Side-chain swaps in a nanobody against MG115

The nanobody covers a patch of Mycoplasma genitalium protein MG115 where helices, strands and nearby loops meet. Leucines and an isoleucine offer a nonpolar surface, bordered by charged side chains and backbone groups available for hydrogen bonding.

Target sequence: MFANLIAEKLQKLQLSVATAESVTGGLLAHCLTSIDGASNYFNGGVIAYNNQVKINLLNVQSSTIANHGAVSSFCAREMAVGVKQKFQADVGIACSGIAGSKAVENKAIGLLFFCIIIGNKAYDFEFEMNQNNRKDNIELFTNKILESFHYLLTKLA

Starting nanobody: QLQLVESGGGLVQAGGSMRLSCAASRNVDIPRAGWHRQAPGKQRELVAKIIGDVTFYADSVKGRFTISRDNTKNTVYLQMNSLKVEDTAVYYCAALEYGDSDPYWGQGTQVTVSS

Co-folded model of the target and the binder:
Amino acid sequence: MFANLIAEKLQKLQLSVATAESVTGGLLAHCLTSIDGASNYFNGGVIAYNNQVKINLLNVQSSTIANHGAVSSFCAREMAVGVKQKFQADVGIACSGIAGSKAVENKAIGLLFFCIIIGNKAYDFEFEMNQNNRKDNIELFTNKILESFHYLLTKLA
Amino acid sequence: QLQLVESGGGLVQAGGSMRLSCAASRNVDIPRAGWHRQAPGKQRELVAKIIGDVTFYADSVKGRFTISRDNTKNTVYLQMNSLKVEDTAVYYCAALEYGDSDPYWGQGTQVTVSS
């Protein structure tokens, strides 16, 4: 389980994390906090499930959403910057995507954008896979984010 | 045991620059190093840290301060530009050796920024 490996790395490196979730609905934060001692690294998170919350709470630019949509690498990056700053965390993780049965923004079901910011470095990811089930897509997205985060932590030290 | 020696502090005018150095007593793999500061009457606060090649900064110094290291000299640096009077503090080097729960600390170096 990636959550255990992530927790070990964060605690050894004394790094803190904040999350901003749209499509994953809180499942990313749940996974990260499922480990004893999570209060040592998890500062908090935002479930930014509509555009106004992204703008007001995370300082996503309204022009970003207007020009690129909420399901975009640009929006995910700005969400990660916003949540990292708001929670004064070493790491900010944010995601936006489409898990449901309908395409939105003229974009495919199964599309996920996420951004992981560690200190001064930002890593943008695009992932696409549709398991034809909303719940399965959300779990897949969450697991892909955790896998990528673990990978970046192993490269860090 | 690992010893850290800070140098480079002193008096500087506001708007000026200064570079602090922190030399380690032996060549070790230090996954995490940093600078903290303590102003008179205040708690010690993190200024900057470096893990691998990734840097982290307090909001108050972001864009003005740069942490770096030179592994060939076992030395960690803090380049401080656009200094403000509120940057006046004793600056402490910290290093966390892999496997340790507590960091090693230097004795500190005074930085005084005059208006």
């Amino acid at each position: 389980m990636f959550a255990n490996l992530i927790a070990e790395k964060l605690q050894k490196l004394q790094l803190s994390v904040a999350t901003a979730e749209s499509v994953t609905g809180g499942l990313l934060a749940h996974c990260l906090t499922s480990i004893d001692g999570a209060s040592n690294y998890f500062n908090g998170g935002v479930i930014a499930y509509n555009n106004q919350v992204k703008i007001n709470l995370l300082n996503v630019q309204s022009s970003t959403i207007a020009n690129h949509g909420a399901v975009s690498s640009f929006c995910a990056r700005e969400m990660a910057v916003g949540v990292k700053q708001k929670f004064q965390a070493d790491v900010g993780i944010a995601c936006s995507g489409i898990a449901g049965s309908k395409a939105v923004e003229n974009k495919a079901i199964g599309l996920l954008f996420f951004c992981i910011i560690i200190g001064n470095k930002a890593y943008d990811f695009e992932f696409e896979m549709n398991q034809n089930n909303r719940k399965d897509n959300i779990e897949l997205f969450t697991n892909k984010i955790l896998e990528s985060f673990h990978y970046l932590l192993t490269k860090l030290a | 045991q690992l010893q850290l020696v800070e140098s480079g502090g002193g008096l500087v005018q506001a708007g000026g620059s200064m570079r602090l150095s922190c030399a380690a007593s032996r060549n070790v793999d230090i996954p995490r190093a940093g600078w903290h500061r303590q102003a008179p009457g205040k708690q010690r606060e993190l200024v900057a840290k470096i893990i691998g090649d990734v840097t982290f900064y307090a909001d108050s110094v972001k864009g003005r301060f740069t942490i770096s290291r030179d592994n060939t000299k076992n030395t960690v640096y803090l380049q401080m530009n656009s200094l403000k009077v509120e940057d006046t503090a004793v600056y402490y080097c910290a290093a966390l050796e892999y496997g340790d729960s507590d960091p090693y600390w230097g004795q500190g170096t005074q930085v005084t920024v005059s208006s």

Initially, the binder's CDR2 loop rests I51, V54 and F56 against the patch formed by target L13, L15, I118 and L156. Residues are numbered sequentially along each chain, and each variant is built from and compared with the incumbent, the best design so far. All structures and outcomes here are computed predictions rather than measurements, and only experiments could confirm them.

1. What does I51V/V54I/S101T do? It ranks worse. The shorter V51 loses target L15, while I54 keeps valine's partners. In CDR3, T101 gains a backbone hydrogen bond with target Q14, but R32 in CDR1 lets go of target L13 and Q14. These losses may outweigh the gains.

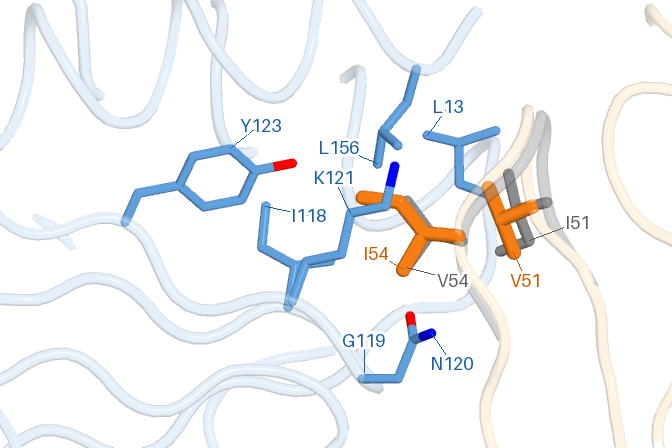
V54I and I51V near target L13, I118 and L156, with old side chains gray, new ones orange and target residues blue. Only one of the repeated predictions is pictured each time, with dashes for its possible hydrogen bonds; the text counts only contacts that most of the models share.

2. How does R32F/V54I/G99S fare? It is a poorer predicted binder. Phenylalanine cannot reproduce arginine's hydrogen bonds to target L13 and Q14, and only grazes Q14, so polar contacts seem to be surrendered for little packing. Binder D53 also loses its salt bridge to target K121.

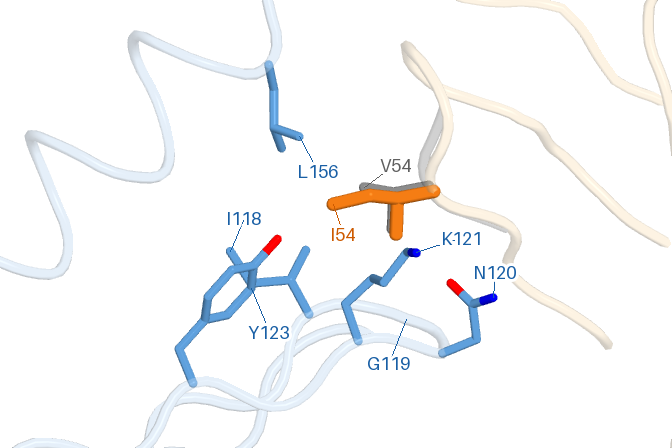
V54I beside target I118, K121 and L156.

3. What follows from I51V/V54I/D100E? The combination is computed to be unfavorable. V51 again falls short of target L15, R32 loses its hydrogen bond to target Q14, and E100 finds no lasting partner. Isoleucine's extra carbon at binder position 51 may help it span the leucines.

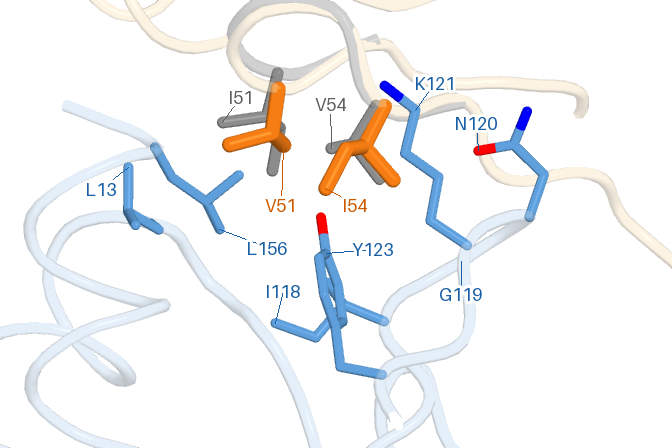
V54I and I51V with target L13, I118 and L156.

4. Where does P31V/G52R/Y98K rank? It ranks better and becomes the incumbent. Glycine hardly reaches target L156, whereas R52 lies against it and hydrogen-bonds to the backbones of target L156 and A157. Arginine's long chain and donor-rich tip plausibly suit this helix end. V31 makes only glancing contact and K98 nothing persistent, though no swap is tested alone.

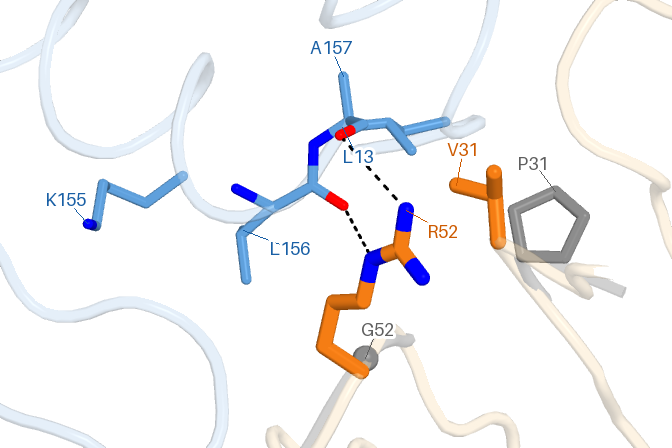
G52R and P31V near target L13, L156 and A157.

5. What happens with K49R/T55Y/F56Q? It ranks far worse, and its placement on the target is uncertain. In the incumbent, K49 forms a salt bridge with target D90, T55 hydrogen-bonds to target N120, and F56 covers target L15 and I118. Disturbing all three probably removes too much support.

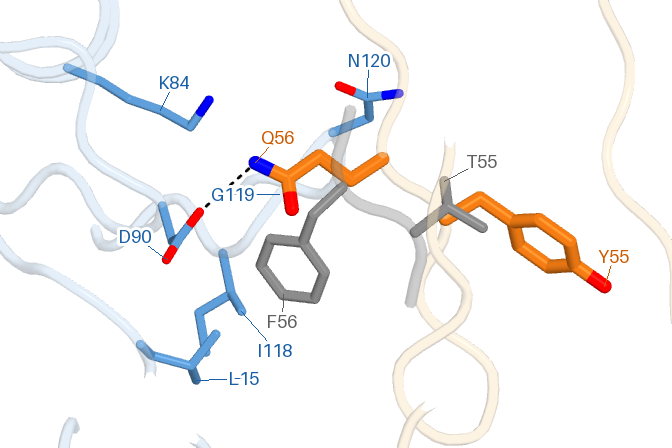
F56Q and T55Y with target L15, D90, I118 and N120.

6. How does R32Y/K49W/F56V compare? It is a far poorer predicted binder, with no reliable arrangement on the target. In the incumbent, R32 and K49 both hydrogen-bond to target Q14. Tryptophan lacks the charge to pair with target D90, and valine offers much less surface than phenylalanine, either of which could contribute.

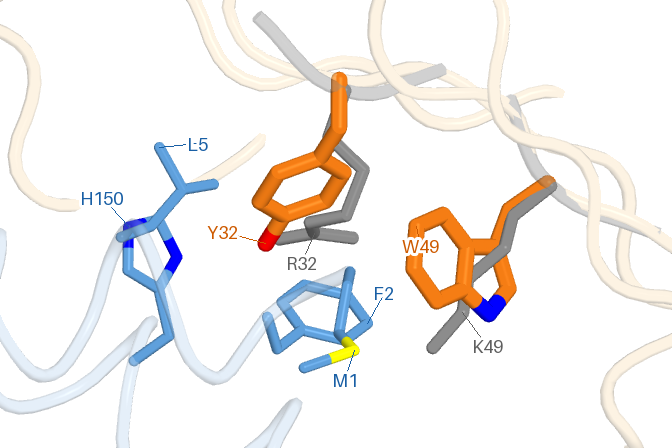
R32Y and K49W, with the old binder overlaid on the new pose, near target M1, F2, L5 and H150.

7. What is the effect of R32N/R52I/V54S? It is computed to be strongly unfavorable, and the modelled complex is too uncertain to read. Isoleucine cannot donate arginine's side-chain hydrogen bonds to the target's end, and polar serine is presumably a poor replacement for valine against target I118 and L156.

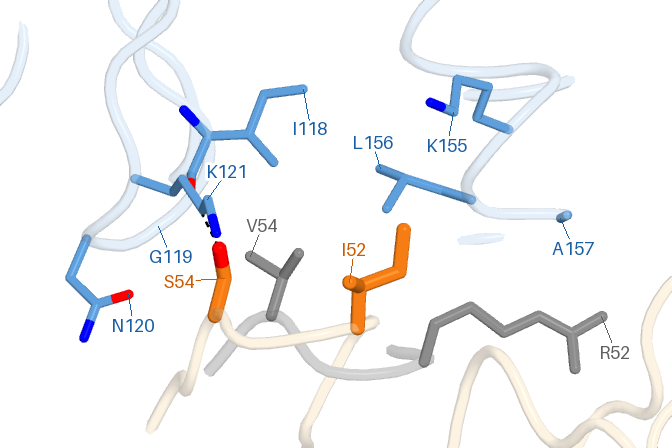
V54S and R52I near target I118, L156 and A157.

8. What comes of V31L/R32N/I51M? This variant ranks worse. L31 gains packing against target K12, but N32 trades the contacts with target Q14 for a hydrogen bond to the target L13 backbone. M51 loses target L156, suggesting that flexible methionine fits here less well than branched isoleucine.

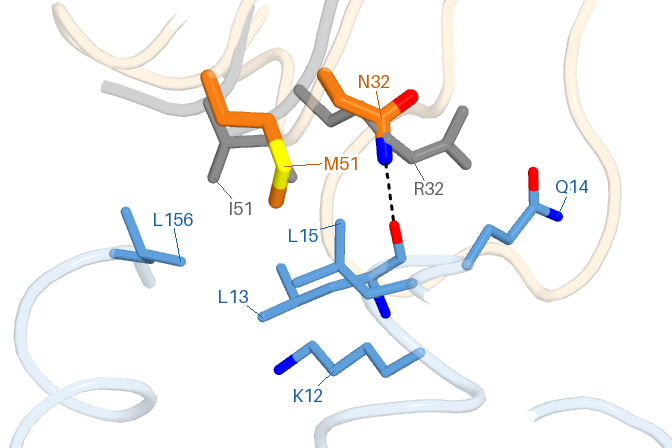
I51M and R32N beside target L13, Q14, L15 and L156.

9. How does I51V/V54I/F56N turn out? It yields a poorer predicted binder. N56 hydrogen-bonds to target D90 but gives up the ring's broad packing. Binder positions 51 and 54 both leave target L156, and the salt bridges to target D90 and K121 disappear. The new polar contact apparently cannot repay this rearrangement.

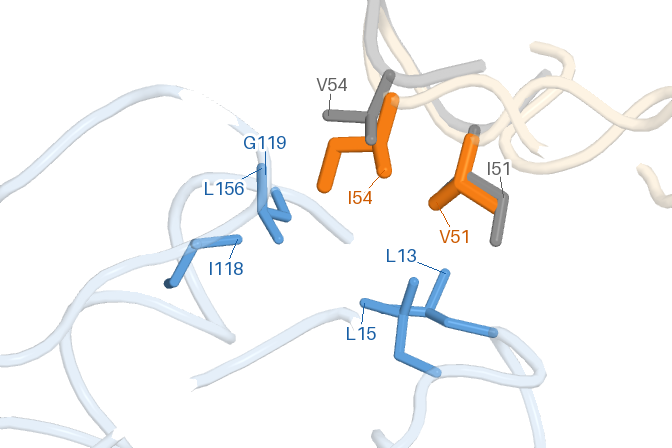
V54I and I51V, with the old binder overlaid on the new pose, near target L13, L15 and I118.

10. Where does R52G/V54I/F56L land? It ranks slightly worse. G52 abandons target L156 and A157, while L56 retains target D90 and G119 but loses L15 and I118. Binder K49 also loses its salt bridge. The contacts do not explain why the penalty is so small.

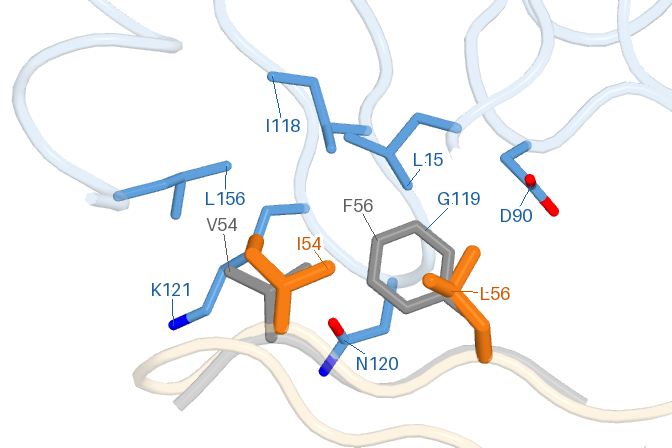
V54I and F56L among target L15, D90, I118 and L156.

11. What about V28A/V54I/G99T? It is computed to be favorable, and all three swaps carry forward. I54 adds target G119 to valine's partners I118, K121 and L156, while neither A28 nor T99 holds a contact. Binder K98 gains a backbone hydrogen bond with target K12, and R52 loses its bond to target A157. Fuller packing may help, but V54I also appears in losing variants, so indirect loop effects could matter too.

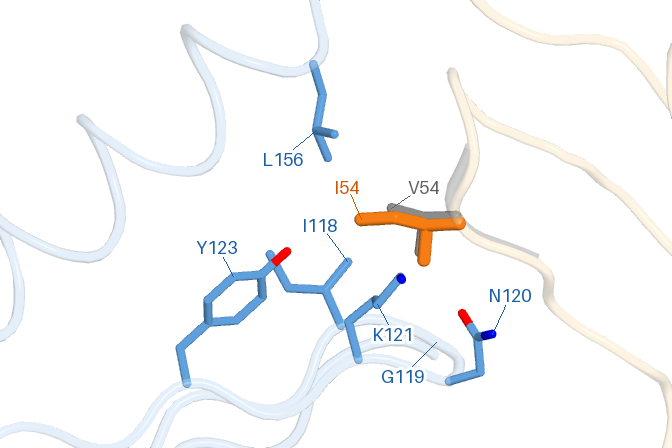
V54I with target I118, G119, K121 and L156.

12. How does D53Y/L96M perform? It ranks worse. D53 only brushes the target in this incumbent, whereas Y53 leans on target K121 and hydrogen-bonds to target Y123. M96 meets target K12 as leucine does. However, T55 loses its backbone-to-backbone bond with target N120, hinting that accommodating the ring disturbs the neighboring main chain.

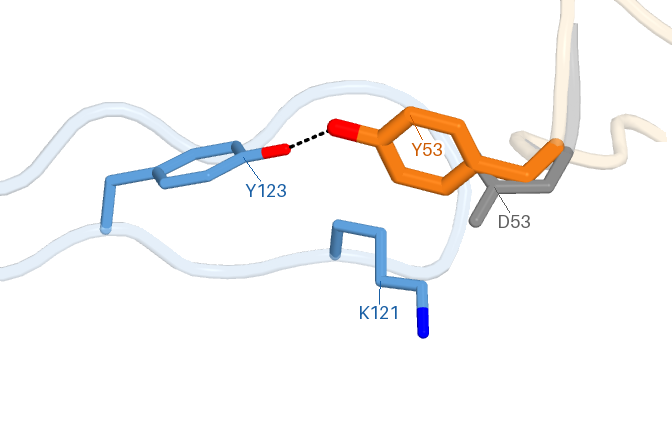
D53Y beside target K121 and Y123.

13. What results from R32M/D53Y/I54L? The set is computed to be unfavorable. M32 contacts target L13 instead of Q14, Y53 scarcely engages, and L54 loses target G119. Binder K49 loses its salt bridge and T55 loses hydrogen bonds to target N120, so a disrupted polar border is a plausible cause.

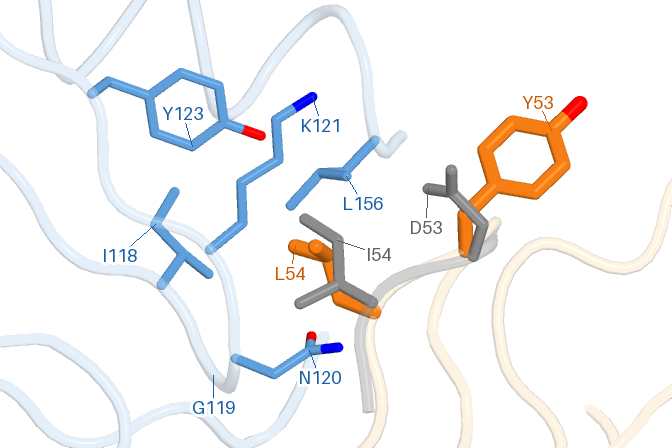
I54L and D53Y near target G119, N120 and K121.

14. How does R32L/D100E rank? It is a better predicted binder and takes over as incumbent. L32 gives up arginine's hydrogen bond to target Q14 but nestles against both L13 and Q14, perhaps extending the nonpolar interface. E100, like the aspartate before it, merely skims target K12. The visible change is at position 32, although the two effects are not separated.

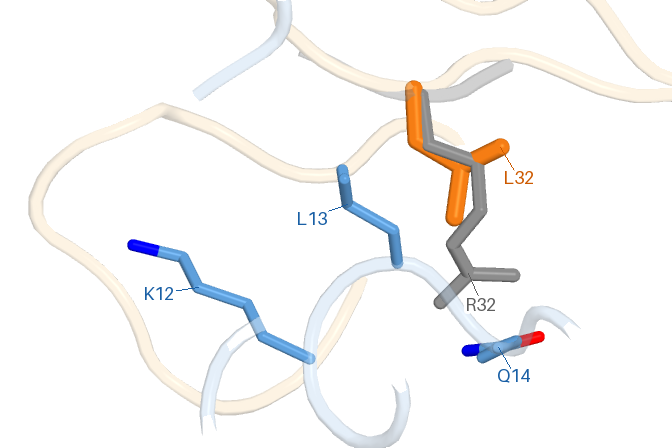
R32L beside target K12, L13 and Q14.

15. What does L32R/I51V/F56N bring? It ranks far worse. R32 keeps leucine's partners and adds a bond to the target K12 backbone, but N56 again exchanges broad packing for a hydrogen bond to target D90. V51 and I54 lose target L156, and K49 loses its salt bridge. Erosion of the CDR2 contacts is the likely explanation.

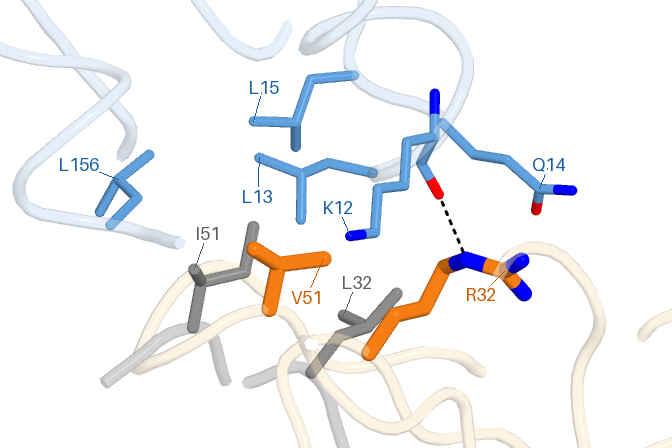
L32R and I51V near target K12, L13, L15 and L156.

16. How does L32R/R52G fare? The pair is computed to be unfavorable. R32 regains its hydrogen bond to target Q14 but loses L13, G52 cannot hold target L156, and binder L96 leaves target K12. Reduced coverage of the target's leucines may account for the decline.

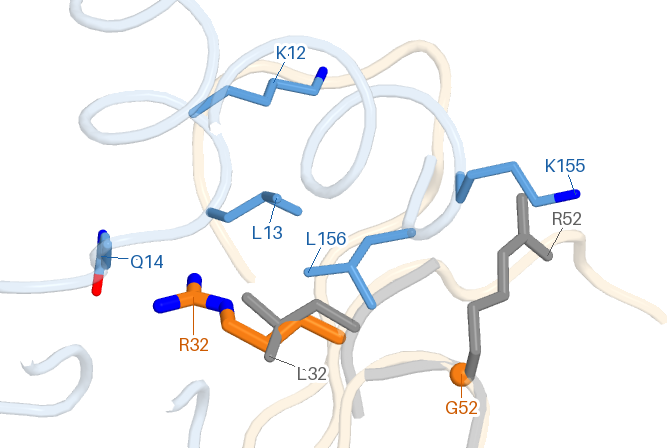
L32R and R52G with target L13, Q14 and L156.

The best design is variant 14, which carries V28A/P31V/R32L/G52R/V54I/Y98K/G99T/D100E. It ranks far better than the start, and its interface is predicted with confidence.

Final sequence: QLQLVESGGGLVQAGGSMRLSCAASRNADIVLAGWHRQAPGKQRELVAKIIRDITFYADSVKGRFTISRDNTKNTVYLQMNSLKVEDTAVYYCAALEKTESDPYWGQGTQVTVSS

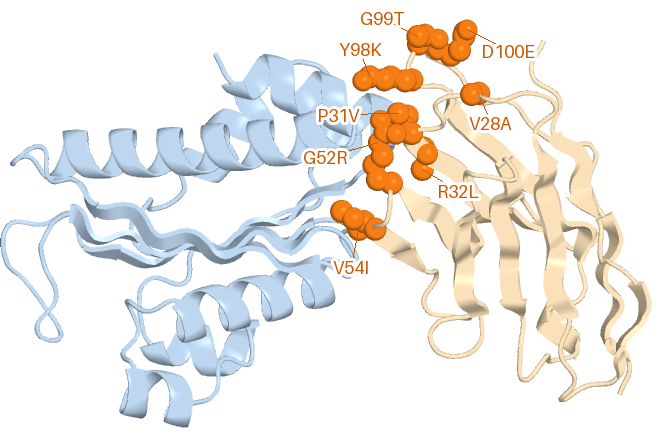
The final complex, with the target pale blue, the binder pale orange and side chains that differ from the start as orange spheres.

The predictions favor a nonpolar CDR2 core: I51 spanning target L13, L15 and L156, a branched I54 against target I118 and L156, and an aromatic F56 over target L15 and I118. Beside it, they favor leucine at binder position 32 against target L13 and Q14, and arginine at 52 reaching the target L156 backbone. The polar border pairs binder K49 with target D90, D53 less consistently with target K121, and T55 with target N120.

Because the swaps come in groups, these preferences are inferences. They argue against shortening I51, putting polar side chains at binder positions 54 or 56, returning 52 to glycine, or placing tyrosine at 53. An added hydrogen bond appears to be a poor trade when it costs core packing or the backbone pairing with target N120.